# Redesigning an antibody against Cas2

A site that mixes exposed charges with aromatic and aliphatic side chains poses a chemical problem: a binder must cover the nonpolar surface while compensating the polar groups it takes away from water. Here the site lay on the CRISPR-associated endoribonuclease Cas2 from the Terrabacteria group, and the binder was an antibody Fv.

Target sequence: MRTLLFFDLPTYTLEDRKNYRKFVKLIKTNGFYMLQESVYCRMSIDQQMADTVANRLKASVPPDGNIMLLNVTEKQFSSMQILLGESKTDVLTSDERVVFL

Starting antibody: VH: QVQLPESGPRLVKPSETLSLTCSVSGESIDNEDLIYTWIRQHPGKGLEWIGNISDFGSRSYSPSLKTRLTISIDTSKNQFYLRLNSATAADTAVYYCARDLGVDDSPDDPNNDRYVWGQGTTVTVSS VL: DIVMTQSPLSLPVTPGEPASISCRSSQSLLSKKGKEFLDWYLQKPGQSPQLLIYLASKRASGVPDRFSGSGSGTYFTLKISRVEAEDVGVYYCMQPMGRPGTFGQGTKVEIK

Predicted starting complex, target first:
Amino acid sequence: MRTLLFFDLPTYTLEDRKNYRKFVKLIKTNGFYMLQESVYCRMSIDQQMADTVANRLKASVPPDGNIMLLNVTEKQFSSMQILLGESKTDVLTSDERVVFL
Amino acid sequence: QVQLPESGPRLVKPSETLSLTCSVSGESIDNEDLIYTWIRQHPGKGLEWIGNISDFGSRSYSPSLKTRLTISIDTSKNQFYLRLNSATAADTAVYYCARDLGVDDSPDDPNNDRYVWGQGTTVTVSS
Amino acid sequence: DIVMTQSPLSLPVTPGEPASISCRSSQSLLSKKGKEFLDWYLQKPGQSPQLLIYLASKRASGVPDRFSGSGSGTYFTLKISRVEAEDVGVYYCMQPMGRPGTFGQGTKVEIK
């Protein structure tokens, strides 16, 4: 199971930038890695683990912006089409590949 | 005290890549409170925001330039860069780099020196 | 994109008299924290732009108190209480809230 995380957070004030840093640190600490700018991904063993992480994130969301989660199966994730560009992720598994042309 | 000189070729041929460097002095660009921005100004025209980059992971590009545009940062050289592919005469402009120290919206603390601009460098795209 | 529309685009002035420039945004610039995300810049002839006003009404360091900003939501005003010769140049409003940030067209202030 994969969890996709999408966010758009403000960066105008010093507090906004602090909240941005805290959120990125929080998601990286919880096993998310970057697919592309503001798009992160996490592998979970089962739905219970995915729900536990989602609840942890909900408790610490910044006060402003947009944050979305989407759970997909491994089959759905591996079938992702890359129409343009190449992934800017730190790839941690040899079996997963996202390529932007 | 903080200075942001722009540098790069003043003449670029059509279809080639426009490449500029912003060299930051008087502060480190390895700073989580700062955003670095490119802005340009066409001859006799107003200011156009191009894009920005930060050390804390944010990056944003003008939609009209996004397909040709790369902004990057090198903290070891204290520099950030503009790369604009497939240059045309429409890219002829004065290019500015700028540094944004984020607003402190506390009612008791006025924000001084929030924006620092470079002097600008003129780039001409012509045969 | 948030469209920023300035008026007037050209403003001839007499030194010692007041001047006023308006800026309208296509969307509200009011944050959830009640701050108005609008900046004003001055570009003097042959110079880089310099920040005059931020958060709609706060003067940047070193900006004379004859400059003032006001407004909220989608309509903002920059005022110069008594124009001086050194105030000539092009004035821009700018919103940093949206992606992308956007500038107004500019208002050229010049001495009659």
């Amino acid at each position: 199971m994969r969890t996709l995380l999408f966010f758009d957070l403000p960066t105008y004030t010093l507090e906004d930038r602090k909240n941005y840093r805290k959120f990125v640190k929080l998601i990286k600490t919880n096993g998310f890695y970057m697919l592309q700018e503001s798009v992160y991904c996490r592998m979970s063993i089962d739905q219970q683990m995915a729900d536990t992480v989602a609840n942890r994130l909900k408790a610490s969301v910044p006060p402003d912006g947009n944050i979305m989660l989407l759970n997909v199966t491994e089959k759905q994730f591996s079938s992702m089409q890359i129409l343009l560009g190449e992934s800017k992720t730190d790839v941690l598994t040899s079996d997963e590949r996202v390529v932007f042309l | 005290q903080v200075q942001l000189p722009e540098s790069g070729p003043r003449l670029v041929k059509p279809s080639e890549t426009l490449s500029l460097t912003c060299s930051v002095s008087g502060e480190s660009i390895d700073n989580e409170d700062l955003i670095y921005t490119w802005i340009r100004q066409h001859p006799g025209k107003g200011l156009e925001w191009i894009g920005n980059i930060s050390d804390f992971g944010s990056r944003s590009y003008s939609p009209s330039l996004k397909t040709r545009l790369t902004i990057s940062i090198d903290t070891s050289k204290n520099q950030f860069y503009l790369r604009l592919n497939s240059a045309t005469a429409a890219d002829t402009a004065v290019y500015y780099c700028a540094r944004d120290l984020g607003v402190d919206d506390s009612p008791d603390d006025p924000n001084n020196d929030r924006y620092v601009w470079g002097q600008g460098t003129t780039v001409t795209v012509s045969s | 994109d948030i469209v920023m529309t300035q008026s007037p685009l050209s403003l001839p002035v007499t030194p010692g008299e007041p001047a006023s420039i308006s800026c309208r945004s296509s969307q509200s610039l009011l944050s959830k924290k009640g701050k108005e995300f609008l900046d004003w810049y001055l570009q003097k002839p042959g110079q880089s732009p310099q920040l005059l006003i931020y958060l709609a009404s706060k003067r940047a360091s070193g900006v004379p108190d004859r400059f003032s900003g006001s407004g909220s939501g989608t309509y903002f005003t920059l005022k110069i209480s008594r124009v001086e010769a050194e105030d000539v140049g092009v004035y821009y409003c700018m919103q940093p809230m949206g992606r992308p940030g956007t500038f107004g067209q500019g208002t050229k202030v010049e001495i009659k």

All structures and binding effects described here were computed, not measured. Antibody residues are marked HC (heavy chain) or LC (light chain), unmarked residues belong to Cas2, and numbering is sequential along each chain. Each mutant was built from, and compared with, the incumbent, the best design so far.

Mutant 1. The predicted affinity of HC D33S + HC I35T sank below that of the starting antibody, which remained the incumbent. HC D33 had touched L14 and formed a salt bridge with R21, while HC I35 had rested against R17. The mutant could not be placed reliably, so lost charge and nonpolar surface were only plausible causes.

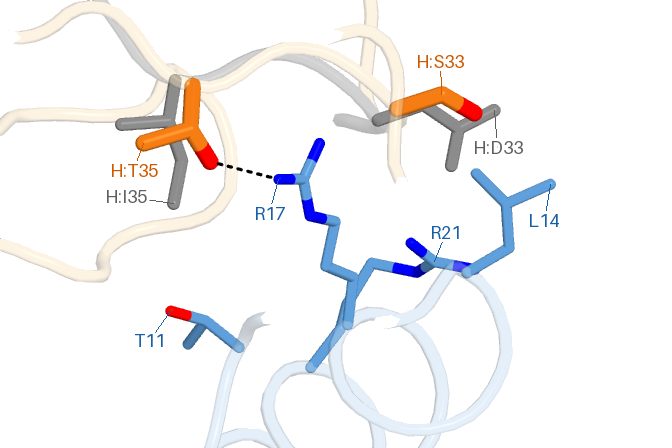
HC D33S + HC I35T near T11, L14, R17 and R21, with old side chains gray, new ones orange and target residues blue. These views use one predicted model apiece and draw its polar contacts as dashes; the text follows the consensus of the predictions, so the two can differ.

Mutant 2. With HC D33E + LC F37L + LC L55F in place, the antibody matched the incumbent in predicted binding and was not kept. HC E33 lost the salt bridge to R21, and LC L37 retained Y12 but released T13. LC F55 made fuller contact with Y12, perhaps offsetting those losses.

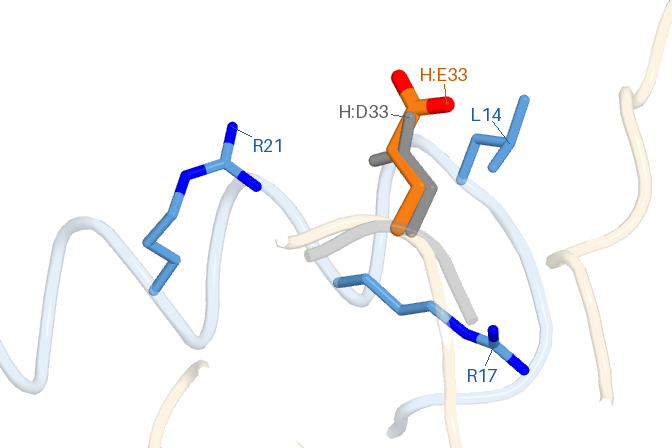
HC D33E beside L14, R17 and R21.

Mutant 3. Swapping in HC I35F + LC F37Y + LC G98L + LC P100R gave a stronger predicted binder, which became the incumbent. HC F35 reached T11 and Y20 as well as R17. LC Y37 stayed against Y12 and gained a hydrogen bond to D16, whose carboxylate suits a hydroxyl donor. LC L98 met D8, whereas LC R100 made no lasting contact. No single change could be given the credit.

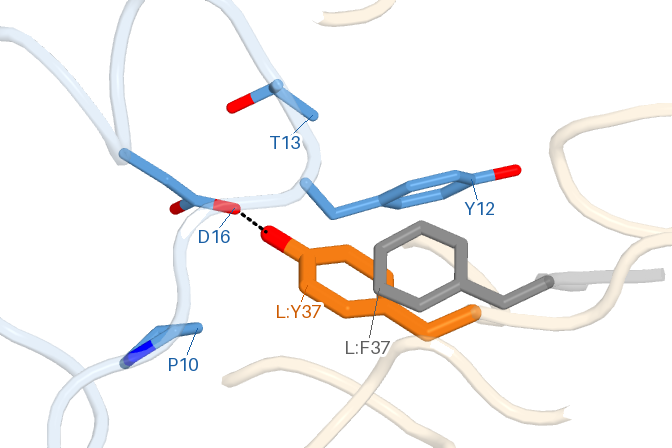
LC F37Y among P10, Y12, T13 and D16.

Mutant 4. HC V103W + HC R114W + LC D39F + LC P96I was expected to bind more weakly than the incumbent and was dropped. HC W103 merely preserved the valine's contacts, including main-chain hydrogen bonds with Y12 and L14. Meanwhile Y12 lost hydrogen bonds from LC D39 and the LC L55 backbone. Extra hydrophobic bulk apparently could not replace this tyrosine's polar partners.

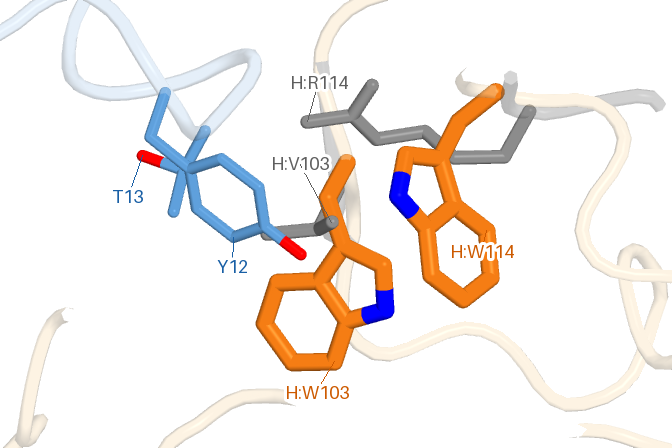
HC V103W + HC R114W with Y12 and T13.

Mutant 5. The computed affinity of HC D100Y + HC L101Y + HC G102W fell far below the incumbent's, and the changes were discarded. HC D100 had held R17 through a salt bridge and a backbone hydrogen bond. No dependable pose emerged, but removing that charge while inserting three large rings may have disrupted the loop's fit.

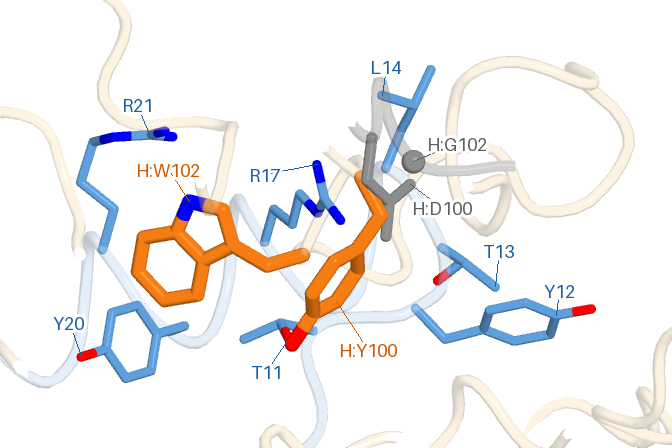
HC D100Y + HC G102W, laid onto the earlier design's pose, near Y12, T13, L14 and R17.

Mutant 6. Carrying HC R59I + LC R99D, the antibody was predicted to equal the incumbent, which stayed. HC I59 only grazed E37 and S38. LC D99 exchanged the arginine's hydrogen bond to Y20 for packing and a backbone hydrogen bond at D8, a gain possibly tempered by bringing two carboxylates together.

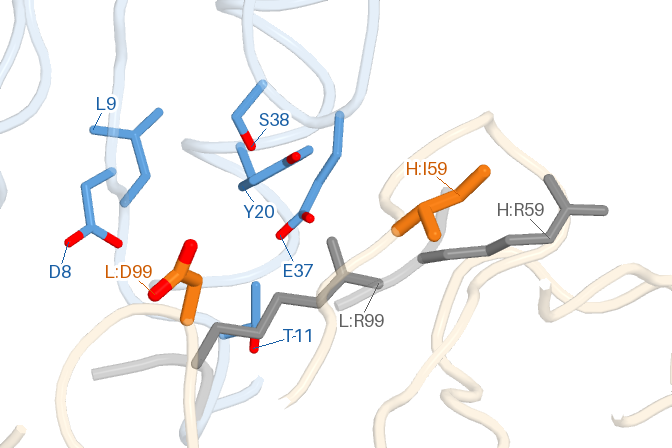
HC R59I + LC R99D with D8, Y20, E37 and S38.

Mutant 7. Introducing HC L34F + HC F35T + HC G102S + LC L38Y left modelled binding about the same, so the incumbent stood. The packing of HC F35 disappeared, as did the hold of HC D100 on R17. However, HC T35 and HC S102 both hydrogen-bonded to R17, and the serine also engaged T11, T13 and L14. Small hydroxyl groups seemed to offer another way of satisfying this arginine.

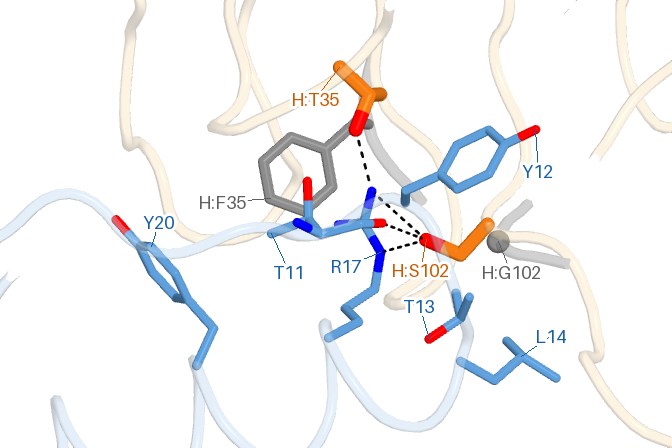
HC F35T + HC G102S around T11, T13, L14 and R17.

Mutant 8. HC D33E + HC Y115R + LC Y37E was expected to bind far more weakly than the incumbent and was rejected. Its pose was uncertain. Since HC D33E had been tolerated in mutant 2 and HC Y115 had no stable target contact, suspicion fell on LC Y37E, which removed a ring from Y12 and could place an acid beside D16.

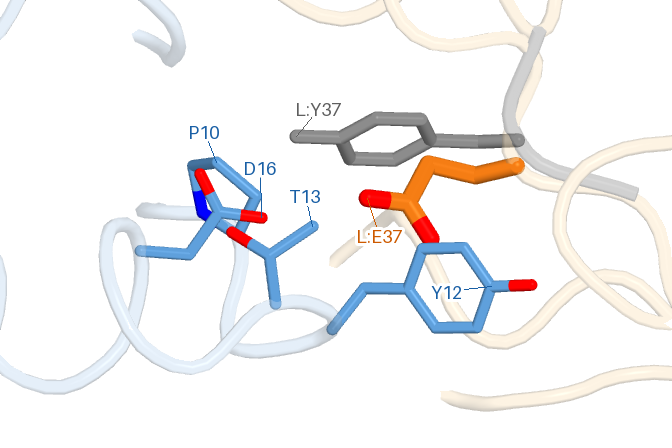
LC Y37E, laid onto the earlier design's pose, near P10, Y12, T13 and D16.

Mutant 9. The predicted affinity of LC K32S + LC P96L rose above the incumbent's, and both changes were carried forward. LC S32 kept the lysine's contact with P63 and backbone hydrogen bond to D64, and added a side-chain hydrogen bond to that aspartate. LC L96 still lay against Y12, while LC R99 gained main-chain pairing with L9. Replacing proline may have let that loop settle, although neither change was tested alone.

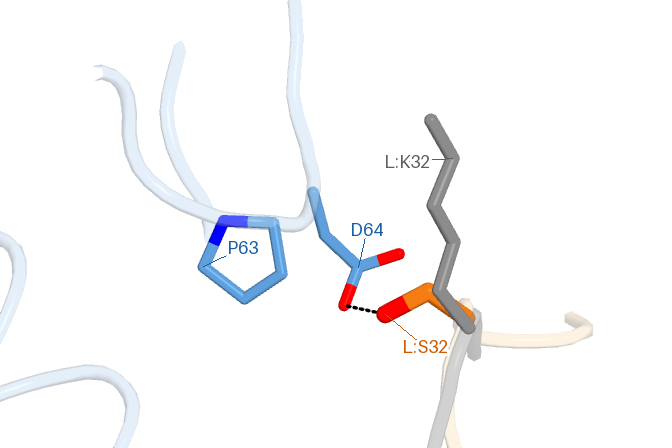
LC K32S beside P63 and D64.

Mutant 10. With HC R114Y + LC Y37F in place, the antibody underperformed the incumbent in predicted binding and was set aside. LC F37 retained most of the ring contacts but could not hydrogen-bond to D16, suggesting that the hydroxyl mattered. HC Y114 also lost the arginine's contact with Y12, so the blame could be shared.

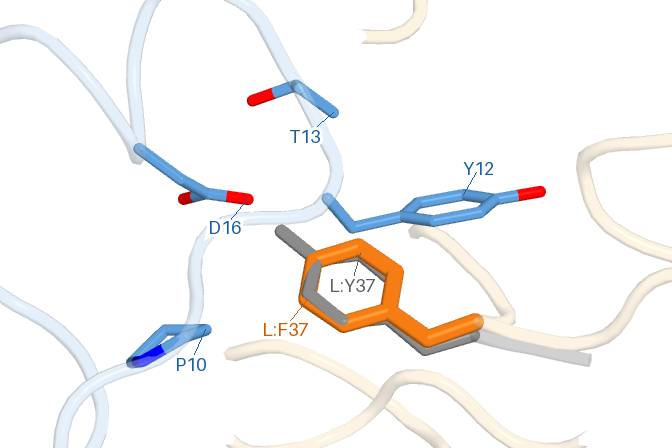
LC Y37F among P10, Y12, T13 and D16.

Mutant 11. Swapping in LC L38F + LC R99T gave computed binding much like the incumbent's, and neither change was kept. LC F38 remained at the fringe of Y12. LC T99 lost the main-chain pairing with L9 but added a hydrogen bond to D8, again implying that arginine was dispensable there.

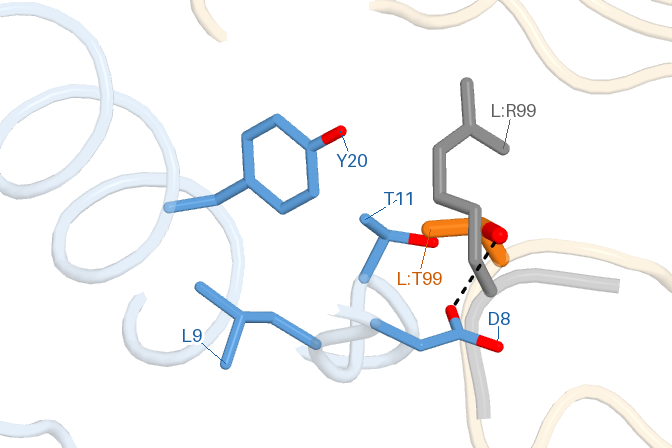
LC R99T near D8, L9, T11 and Y20.

Mutant 12. Weaker binding than the incumbent's was expected of HC F56V + HC Y61G + LC L96I + LC R100G, which was dropped. HC F56 had covered Y20 and R21, whereas the shorter valine scarcely reached R21. LC I96 still met Y12, but LC R99 released L9 and Y20. The missing ring was a likely cost, and two new glycines may have loosened their loops.

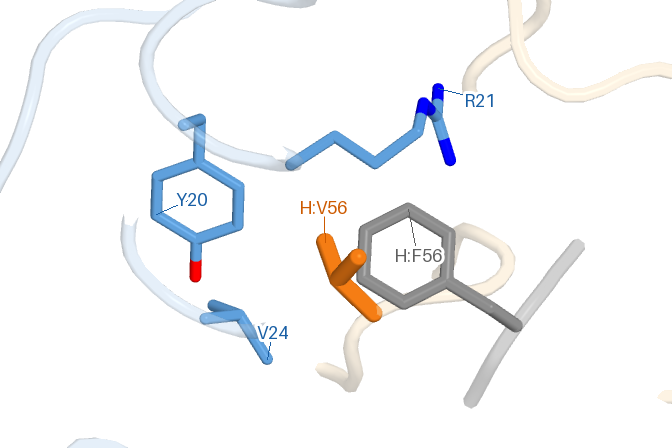
HC F56V near Y20, R21 and V24, with the old binder laid onto the new pose.

Mutant 13. The modelled affinity of HC D33I + LC K33G + LC Y37S + LC L96F sank below that of the incumbent, which was retained. HC I33 lost contact with L14, LC G33 gave up the salt bridge to E15, and LC S37 touched only Y12, leaving D16 behind. LC F96 reached T11, but the whole pose shifted, making individual effects hard to separate.

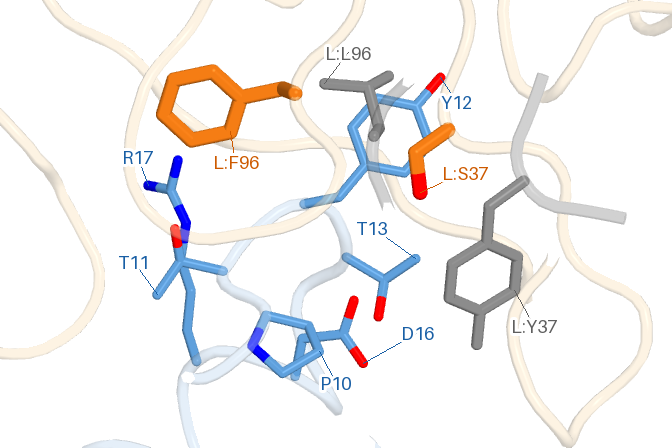
LC Y37S + LC L96F around P10, T11, Y12, T13 and D16.

Mutant 14. With HC Y61R + LC M97R + LC R99S in place, the antibody outperformed the incumbent in predicted binding and replaced it. Two marginal contacts became salt bridges, HC R61 with E37 and LC R97 with D64. LC S99 hydrogen-bonded to D8. Threonine had done likewise in mutant 11 without net benefit, so the new charge pairs were the likelier explanation.

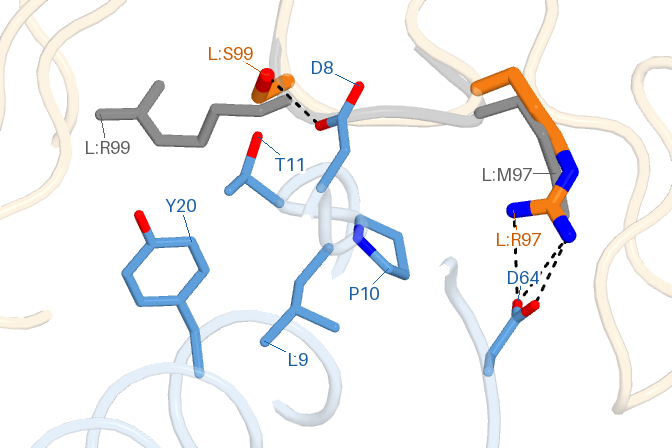
LC M97R + LC R99S with D8, L9, P10, Y20 and D64.

Mutant 15. HC D104Y + LC S32T + LC L96F was expected to bind about as tightly as the incumbent and was not adopted. HC Y104 lay against L14 as the aspartate had, and LC T32 reproduced the serine's bonds to P63 and D64. LC F96 added contact with T11 to no evident advantage.

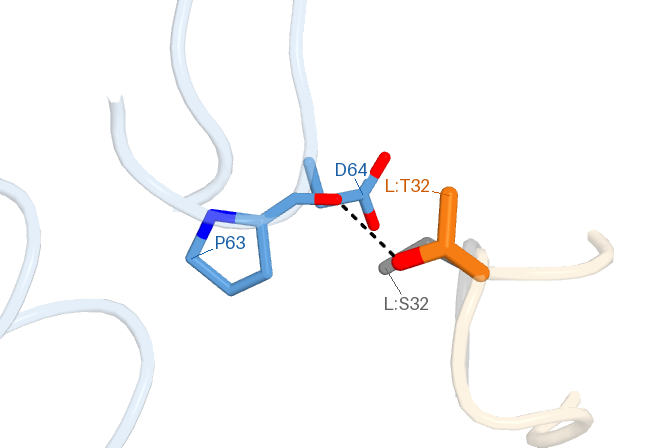
LC S32T beside P63 and D64.

The best design overall was mutant 14, predicted to bind far better than the starting antibody, with a confidently modelled interface. It accumulated HC I35F + HC Y61R + LC K32S + LC F37Y + LC P96L + LC M97R + LC G98L + LC R99S + LC P100R.

Final antibody: VH: QVQLPESGPRLVKPSETLSLTCSVSGESIDNEDLFYTWIRQHPGKGLEWIGNISDFGSRSRSPSLKTRLTISIDTSKNQFYLRLNSATAADTAVYYCARDLGVDDSPDDPNNDRYVWGQGTTVTVSS VL: DIVMTQSPLSLPVTPGEPASISCRSSQSLLSSKGKEYLDWYLQKPGQSPQLLIYLASKRASGVPDRFSGSGSGTYFTLKISRVEAEDVGVYYCMQLRLSRGTFGQGTKVEIK

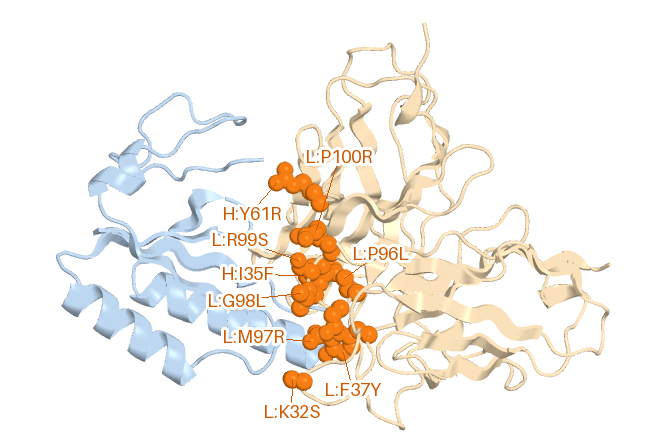
The final complex, with Cas2 pale blue, the antibody pale orange and side chains that differ from the start as orange spheres.

Because changes always came in groups, the preferences of this site remained inferences. Around Y12, the predictions favored nonpolar contact combined with hydrogen bonding: leucine at LC 96, aspartate at LC 39, the main chain of HC V103, and tyrosine at LC 37, which also reached D16. Along the helix bearing R17, Y20 and R21, they favored a ring at HC 56 and retained acids at HC 32 and HC 33. R17 was served about equally by HC F35 with HC D100 or by small hydroxyl residues at HC 35 and HC 102.

For the target's acids, the predictions favored positive partners, HC R61 for E37, LC R97 for D64 and LC K33 for E15, along with a small hydroxyl residue at LC 32. LC 99 tolerated varied side chains. They disfavored combinations that replaced LC Y37, especially with an acid, stripped Y12 of its hydrogen bonds, shortened HC F56, or filled HC 100 to 102 with large aromatic residues.